Mutating a minibinder against the phosphatase SixA

The target is SixA, a phosphohistidine phosphatase from Cyclobacteriaceae.

Target sequence: MAESKFLYVLRHAEAKPGIGIKGDFLRELTLEGRKQLDRLLGMLKKMDFKTDLILVSPAIRTLQTSEIIGFGFPSDIRKIVDDIFDAEPQTLIELLNDIKGEIQKVLLIGHNPGISALVSYISGQDYISMKPGMMAIIELQVDDWKMLGGNTGILKEILQ

The starting design, a 93-residue minibinder: NEEEEDEDEKERIFLFFLRLISILVDIVYEMEEEDYSIEEKELHKEVIEKLYEDMKKKLSEKNYKVLKRAVEILLEEVEEMIKKSKEKEEEEQ

A model of the two together, with the target as the first chain:
């Protein structure tokens, strides 16, 4: 029997306010944000979390989140993708549709509101609000990333 | 293997510069909230410019493009702070 594909959707942890007009890109994790990720790592370790690919926004807060969550994974599975920053959910779906079929587990690290809309859309649920440092675990109901779309995954768990 | 070691080294250098950028972001955040002199702001601008040049030399092209955006925004914010400070001094004369 083929193993199911999994999508892990993570909102970056709590971050400081922006600096000036363009400073949203530079927002950094707070100390509390780092504590949020430490708690998440504890839960991920207990479930023997593994991923084949990490897709992450280039914003400072998402890069810092990926540094913490991705510790111990090979560095070459992390891909920094400009389009994830402030992405609408359709952009995120298109990105996920391009993932090669042999990839089984994907971690996506991004921003609201796009990732909340994405999780809600894929799972076929009413709006799910992704809080800072929250991870949604979605089991795909389709065999290939190119078929990922509305109501094509089951929300198995939310970690916070 | 040699290819895997090269990727680990690139990752270490990337994370090093990400940390330096983080330190400078914290300083710029402090400059916005506290009464730094124009000279102090100019000094930190110079540090950011040196970081930018070091990134060109030490990062892979791919990793440079990722971090370049953050440093450019940081420079723009510091330049705006300096401009506003100079305008305020001229008004007080």
């Amino acid at each position: 029997m083929a193993e199911s594909k999994f999508l892990y959707v993570l909102r970056h942890a709590e971050a400081k306010p922006g600096i000036g007009i363009k400073g949203d890109f530079l927002r950094e994790l707070t100390l509390e944000g780092r504590k949020q990720l430490d708690r998440l790592l504890g839960m991920l370790k207990k479930m023997d979390f593994k991923t084949d690919l990490i897709l992450v926004s280039p914003a400072i807060r998402t890069l810092q989140t990926s540094e913490i969550i991705g510790f111990g994974f090979p560095s070459d599975i992390r891909k920094i993708v400009d389009d994830i920053f402030d992405a609408e959910p359709q952009t995120l779906i298109e990105l996920l549709n391009d993932i090669k079929g042999e990839i089984q587990k994907v971690l996506l690290i991004g921003h609201n509101p796009g990732i909340s809309a994405l999780v809600s859309y894929i799972s076929g649920q009413d709006y799910i609000s992704m809080k800072p440092g929250m991870m949604a675990i979605i089991e795909l109901q389709v065999d290939d990333w190119k078929m990922l779309g509305g109501n094509t995954g089951i929300l198995k768990e939310i970690l916070q | 293997n040699e290819e895997e070691e090269d990727e680990d080294e690139k990752e270490r250098i990337f994370l090093f510069f990400l940390r330096l950028i983080s330190i400078l972001v914290d300083i710029v955040y402090e400059m916005e909230e506290e009464d730094y002199s124009i000279e102090e702001k100019e000094l930190h601008k110079e540090v950011i410019e040196k970081l930018y040049e070091d990134m060109k030399k030490k990062l892979s092209e791919k990793n440079y493009k990722v971090l370049k955006r953050a440093v450019e925004i940081l420079l723009e914010e510091v330049e705006e702070m300096i401009k506003k400070s100079k305008e305020k001094e001229e008004e007080e004369q």

The site on the target combines nonpolar side chains (Phe25, Leu26, Ile60, Leu63 and Ile80), a loop running from Lys16 to Ile21, and charged residues such as Lys22, Glu28, Glu67 and Arg78. The binder meets it with its first and third helices. Every structure here, and every rise, fall or standstill in affinity, is computed rather than measured. All mutations are in the binder, and each candidate is made from and compared with the running best, initially the starting design.

What do Glu11 to Ala and Arg69 to Ala do to the binder's affinity? They lower it sharply, by prediction. In helix 1, Glu11 forms a salt bridge with target Arg78 and rests against target Ser75, which alanine only grazes. In helix 3, Arg69 lies against target Phe25 and Phe85, while alanine reaches Phe25 alone. Binder Arg19 also loses its salt bridge to target Glu67. Lost reach and charge pairing probably both matter, but the two mutations cannot be judged separately.

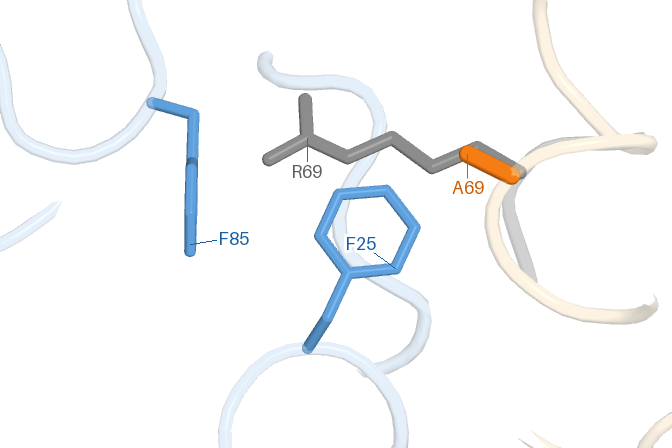
Arg69 to Ala beside target Phe25 and Phe85, with the old side chain in gray, the new one in orange and target residues in blue. Each close-up shows one of several predicted models, with close polar atoms joined by dashes; the text goes by what most predictions agree on, which may be fewer bonds.

How does the Ile73 to Val variant bind compared with the running best? It is predicted to bind more weakly. Ile73, in helix 3, nestles against target Lys22, Phe25 and Leu26. Valine, a carbon smaller, keeps Lys22 and Leu26 but lets go of Phe25, which suggests that it fills this nonpolar patch less completely.

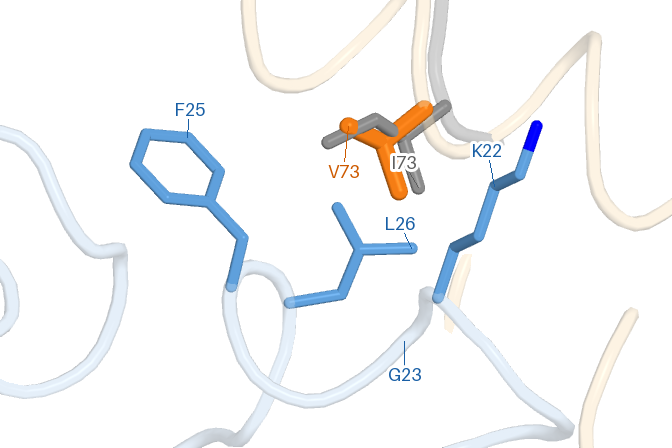
Ile73 to Val with target Lys22, Gly23, Phe25 and Leu26.

Gain, loss or no change from Ile21 to Met? A predicted loss. This helix 1 position makes only glancing contact with target Ile60 before and after, so the contacts do not explain the result.

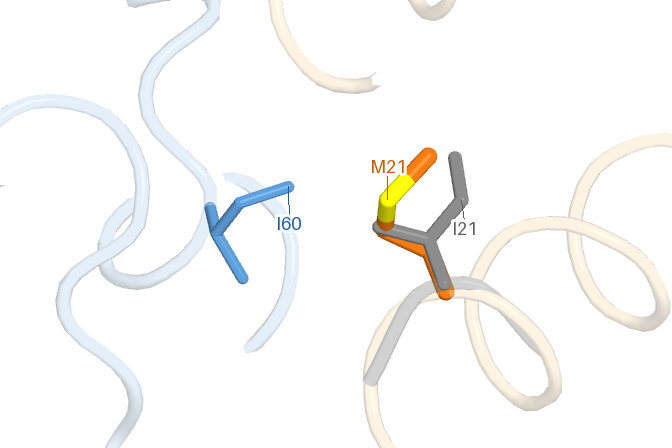
Ile21 to Met near target Ile60.

What verdict do Leu15 to Glu and Arg69 to Gln earn? Unfavorable; modelled binding goes down. Leu15, in helix 1, leans on target Glu67, and glutamate puts a negative charge beside that acid, where repulsion is likely. Gln69 holds target Phe25 but not Phe85, and the bridge from binder Arg19 to target Glu67 goes too. Either mutation could be responsible.

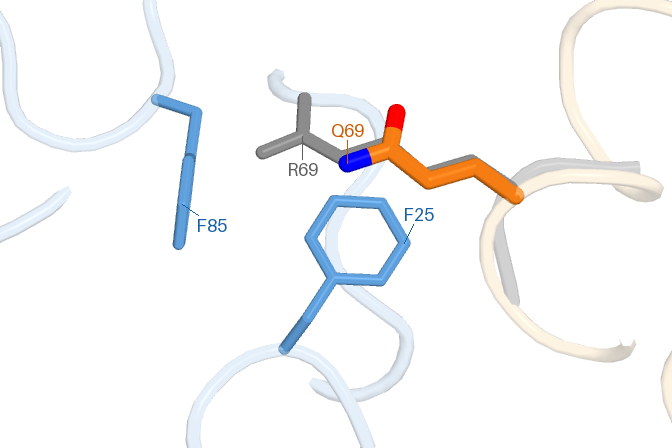
Arg69 to Gln with target Phe25 and Phe85.

What do Ile73 to Tyr and Glu77 to Gln do to affinity? They lower the computed value. Tyrosine keeps isoleucine's partners, target Lys22, Phe25 and Leu26. Further along helix 3, Glu77 hydrogen bonds to the backbone of target Lys22, whereas glutamine bonds to that of target Ile19. Binder Glu32 replaces Val28 against Ile19, and binder Glu76 loses its salt bridge with target Lys22. The pair seems to shift how the binder sits against the loop.

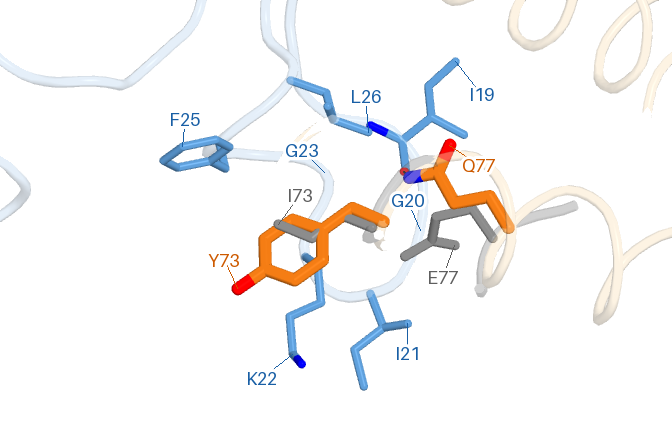
Glu77 to Gln and Ile73 to Tyr beside the target stretch from Ile19 to Gly23, with Phe25 and Leu26.

How does the variant with Ile73 to Tyr alone compare with the running best? It is expected to bind more weakly. The ring still meets target Lys22, Phe25 and Leu26, while binder Val28 again parts from target Ile19. Tyrosine therefore carries a cost without the mutation at 77. Since valine also falls short, this patch appears to favor isoleucine's particular size and shape.

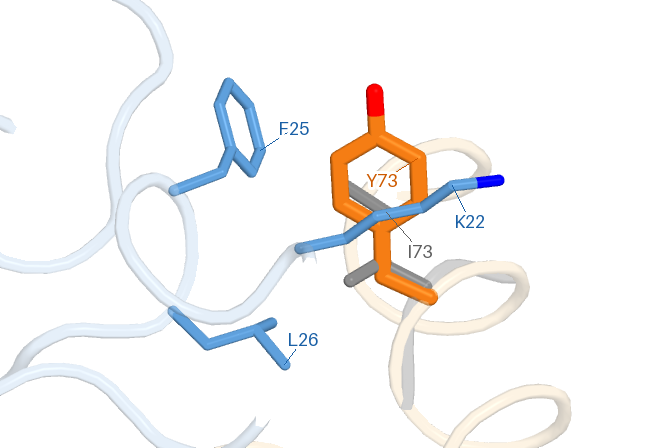
Ile73 to Tyr against target Lys22, Phe25 and Leu26.

Gain, loss or no change from Ile21 to Leu with Glu77 to Val? A loss, as modelled. Leu21, like isoleucine, scarcely reaches target Ile60. Valine's side chain cannot make the hydrogen bond that Glu77 forms with the backbone of target Lys22, and it merely brushes target Ile19. Binder Phe14 also slips off target Leu63. The missing bond is a plausible cause, though position 21 may contribute.

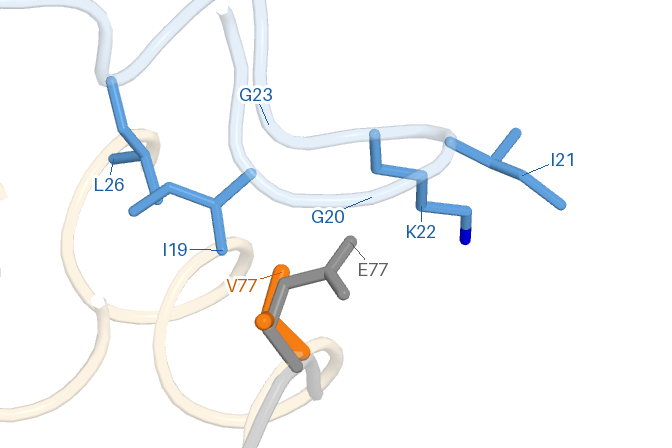
Glu77 to Val beside target Ile19 through Gly23 and Leu26.

What is the verdict on Asp26 to Phe? Strongly unfavorable; predicted binding falls a long way. Asp26, in helix 1, forms a salt bridge with target Lys16, although it also lies near the like charge of target Glu28. Phenylalanine finds no lasting partner, and a new contact between binder Leu18 and target Ile60 does not compensate. A bulky nonpolar ring seems ill suited to this charged spot.

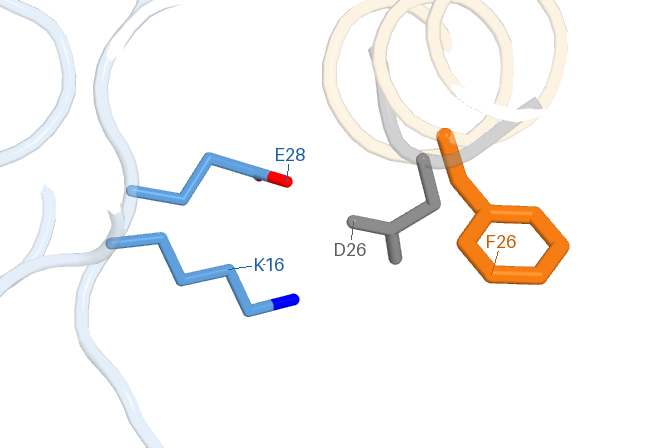
Asp26 to Phe near target Lys16 and Glu28.

What do Leu18 to Met and Leu74 to Phe do to affinity? They lower it greatly in the prediction, and the binder can no longer be placed with confidence. Beforehand, Leu18 in helix 1 rests on target Leu63, and Leu74 in helix 3 on target Leu26. These leucine pairings may leave little room for other shapes, but the uncertain structure shows neither the new contacts nor which mutation matters more.

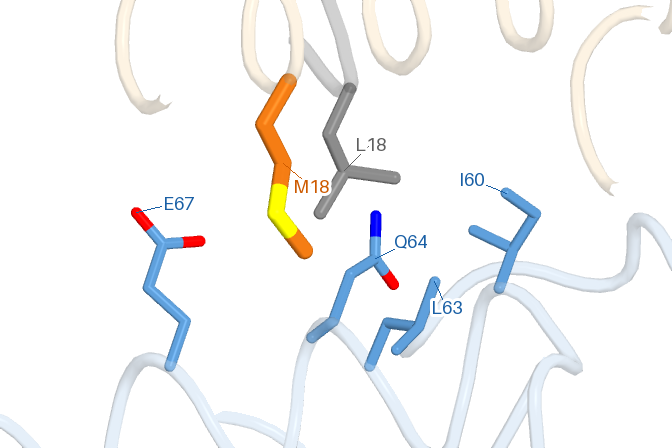
Leu18 to Met with target Ile60, Leu63, Gln64 and Glu67.

How does the Glu77 to Ser variant bind relative to the running best? More weakly, by prediction. The hydrogen bond to the backbone of target Lys22 disappears, and serine keeps no consistent contact. Taken with the glutamine and valine candidates, this suggests that the position needs both length and a carboxylate to accept bonds from backbone NH groups.

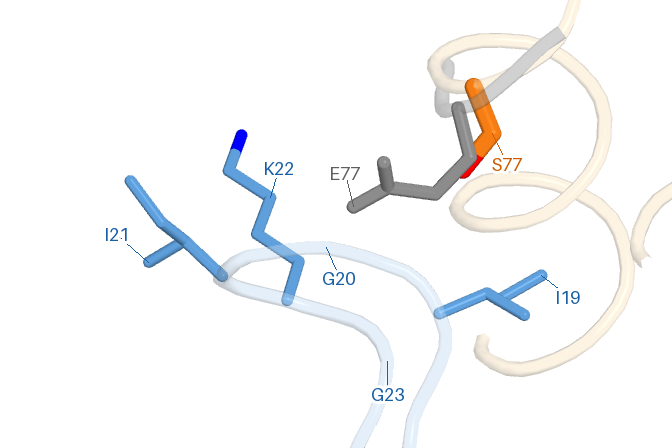
Glu77 to Ser beside the target stretch from Ile19 to Gly23.

Gain, loss or no change from Arg19 to His with Val28 to Ala? A predicted gain, and this candidate becomes the running best, carrying both helix 1 mutations forward. Arg19's salt bridge with target Glu67 gives way to a histidine with no stable contact, and Ala28 only skims target Ile19, which valine pressed against. The contacts do not explain the gain, and neither mutation can claim it alone. It does caution against blaming earlier losses on those same broken contacts.

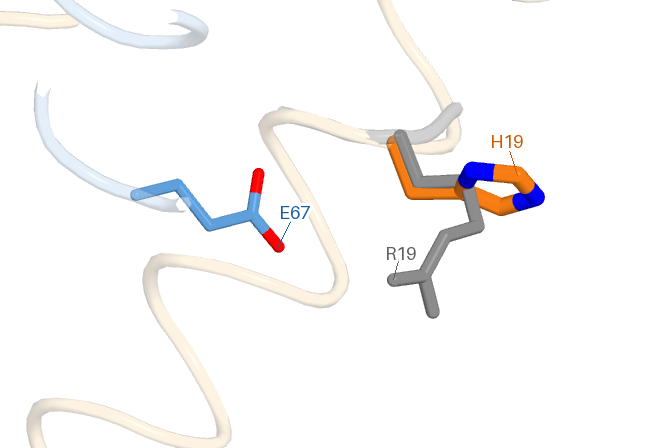
Arg19 to His near target Glu67.

What verdict goes to Ser22 to Phe with Ile73 to Val? Neutral; computed binding is about flat, and neither is kept. In helix 1, Ser22's hydrogen bond to target Glu28 is traded for phenylalanine packing against target Ile60 and Gln64. Val73 this time holds target Phe25 and Leu26 but not Lys22. Elsewhere, binder Tyr29 meets target Glu28, binder Glu32 meets target Ile19, and binder Arg69 pairs with target Asp82. Binder Leu15, Leu18 and Asp26 lose target Glu67, Leu63 and Lys16, respectively. Gains and losses appear to cancel.

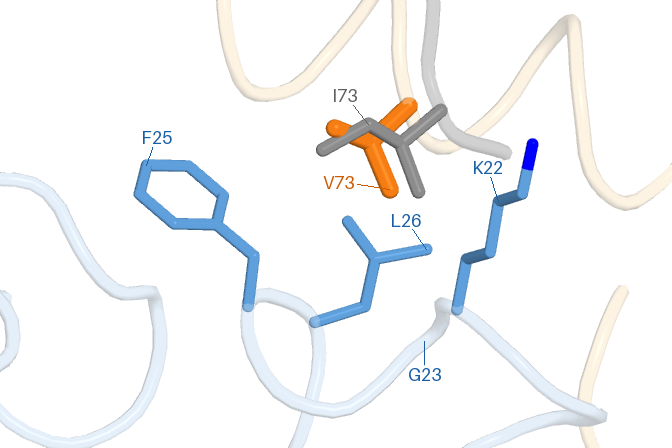
Ile73 to Val with target Lys22, Gly23, Phe25 and Leu26.

What does Leu67 to Glu do to affinity? It lowers it, according to the prediction. Leu67, in helix 3, lightly touches target Leu63, and glutamate has no regular partner. Binder Phe14 leaves target Ile80 and binder Ala70 leaves target Ile60, despite new contacts that include a salt bridge from binder Lys65 to target Asp82. A charge near nonpolar surface may unsettle the surrounding packing.

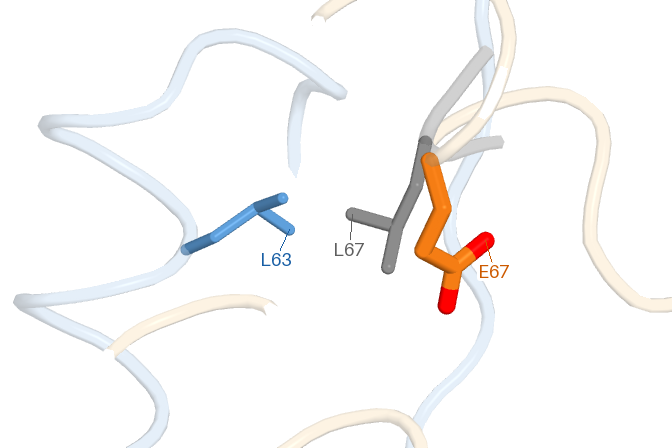
Leu67 to Glu near target Leu63.

How does the variant with Glu11 to Lys and Glu76 to Lys compare with the running best? It is predicted to bind far more weakly. Lys11 still touches target Ser75 but cannot pair with target Arg78. Lys76, in helix 3, turns a salt bridge with target Lys22 into a meeting of like charges. Binder Phe14, Tyr29 and Glu77 also lose contacts with target Arg78, Lys16 and the Ile21 backbone, respectively. These basic target residues probably favor acidic partners, though the shares of the two reversals are unknown.

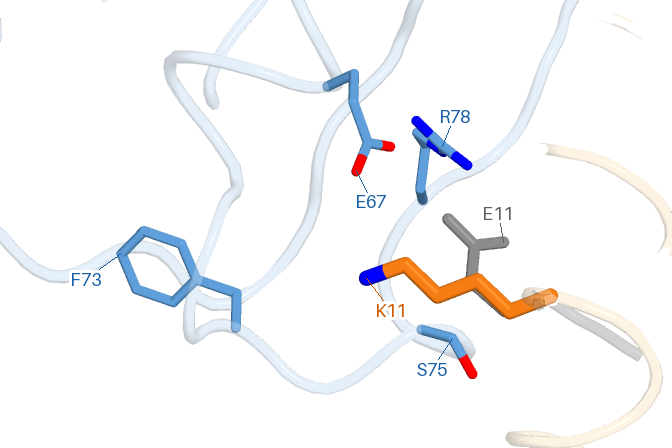
Glu11 to Lys with target Glu67, Phe73, Ser75 and Arg78.

Gain, loss or no change from Ala70 to Val with Leu74 to Ile? A large predicted loss. Both helix 3 positions keep their partners, target Phe25 and Ile60 for 70 and target Leu26 for 74, while binder Tyr29 loses target Lys16. So little change hardly explains the drop. Both new side chains branch close to the backbone, which may suit a tightly seated helix poorly.

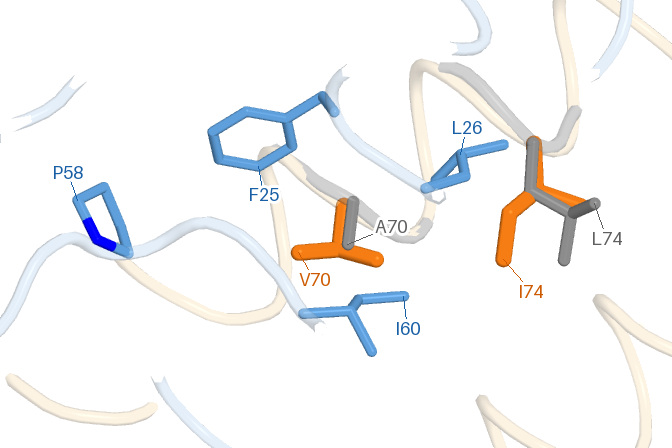
Ala70 to Val and Leu74 to Ile against target Phe25, Leu26, Pro58 and Ile60.

What is the verdict on Leu15 to Arg with Ala70 to Leu? Unfavorable; expected binding goes down. Arg15 lies against target Glu67 as leucine does, without forming a salt bridge. Leu70 adds target Leu26 to alanine's partners, Phe25 and Ile60, and binder Tyr29 gains target Pro17. Extra contact brings no benefit here. Position 70 may be short of room, but both larger residues tried there come with another mutation.

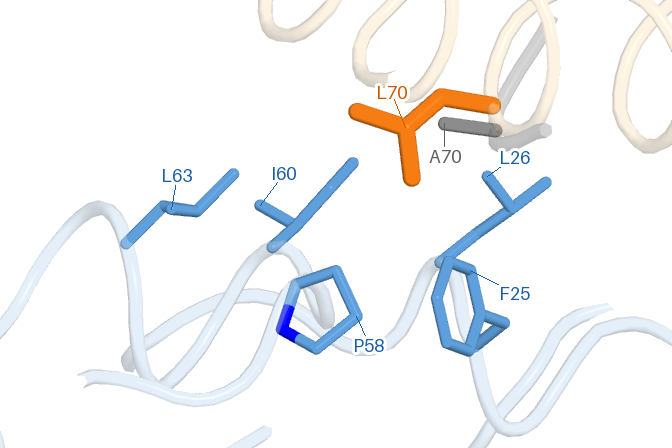
Ala70 to Leu among target Phe25, Leu26, Pro58, Ile60 and Leu63.

What does Glu7 to Asp do to affinity? Nothing meaningful; predicted affinity holds steady and the running best stays. Glu7, early in helix 1, is only just in touch with target Ser75, and the shorter aspartate sits near the like charge of target Asp76. This edge position seems to contribute little with either acid.

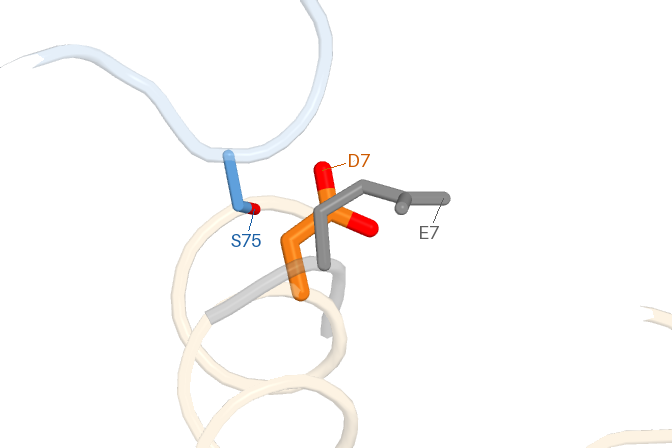
Glu7 to Asp near target Ser75.

How does the Val25 to Ile variant bind compared with the running best? It is predicted to bind more tightly, and it becomes the running best. Val25, in helix 1, sits against target Leu26 and Glu28. Isoleucine keeps both and extends to target Ile60, while binder Tyr29 gains target Pro17. The added carbon likely fills spare nonpolar space while preserving valine's branched shape.

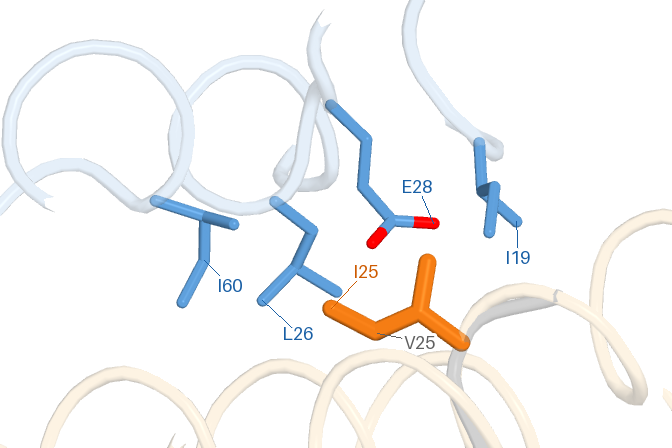
Val25 to Ile with target Ile19, Leu26, Glu28 and Ile60.

The best design overall thus carries Arg19 to His, Val28 to Ala and Val25 to Ile. It is predicted to bind far better than the starting design, with a confidently modelled interface in which His19 now hydrogen bonds to target Glu67.

Final sequence: NEEEEDEDEKERIFLFFLHLISILIDIAYEMEEEDYSIEEKELHKEVIEKLYEDMKKKLSEKNYKVLKRAVEILLEEVEEMIKKSKEKEEEEQ

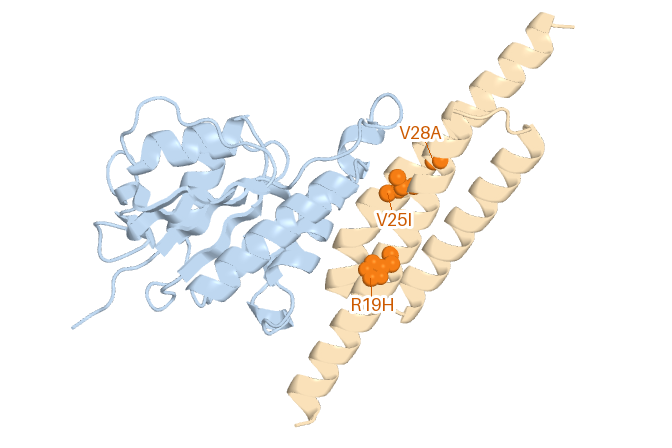
The whole final complex, with the target in pale blue, the binder in pale orange and side chains that differ from the start as orange spheres.

What does this target want from a binder? The predictions favor closely fitted nonpolar side chains at the center. Binder Ile25 spans target Leu26 and Ile60, and binder Ile73 covers target Lys22, Phe25 and Leu26; these preferences rest on single mutations, as do those for Ile21 and Leu67 just behind the interface. Binder Leu18 on target Leu63, Ala70 on target Phe25 and Ile60, and Leu74 on target Leu26 also look worth keeping, though they are changed only in pairs. Binder Phe14 and Val66 cover target Ile80, and Tyr29 lies along the target loop, all untested by mutation.

Around that center, the predictions favor acids: binder Asp26 facing target Lys16, Glu77 reaching the target backbone from Ile21 to Gly23 and, on paired evidence, Glu11 facing target Arg78 and Glu76 facing target Lys22. Histidine at 19 and alanine at 28 are favored together. The predictions argue against reversing or removing those acids, putting a charge at 67, placing an acid at 15 beside target Glu67, and adding bulk at 70 or 73 simply to touch more of the target.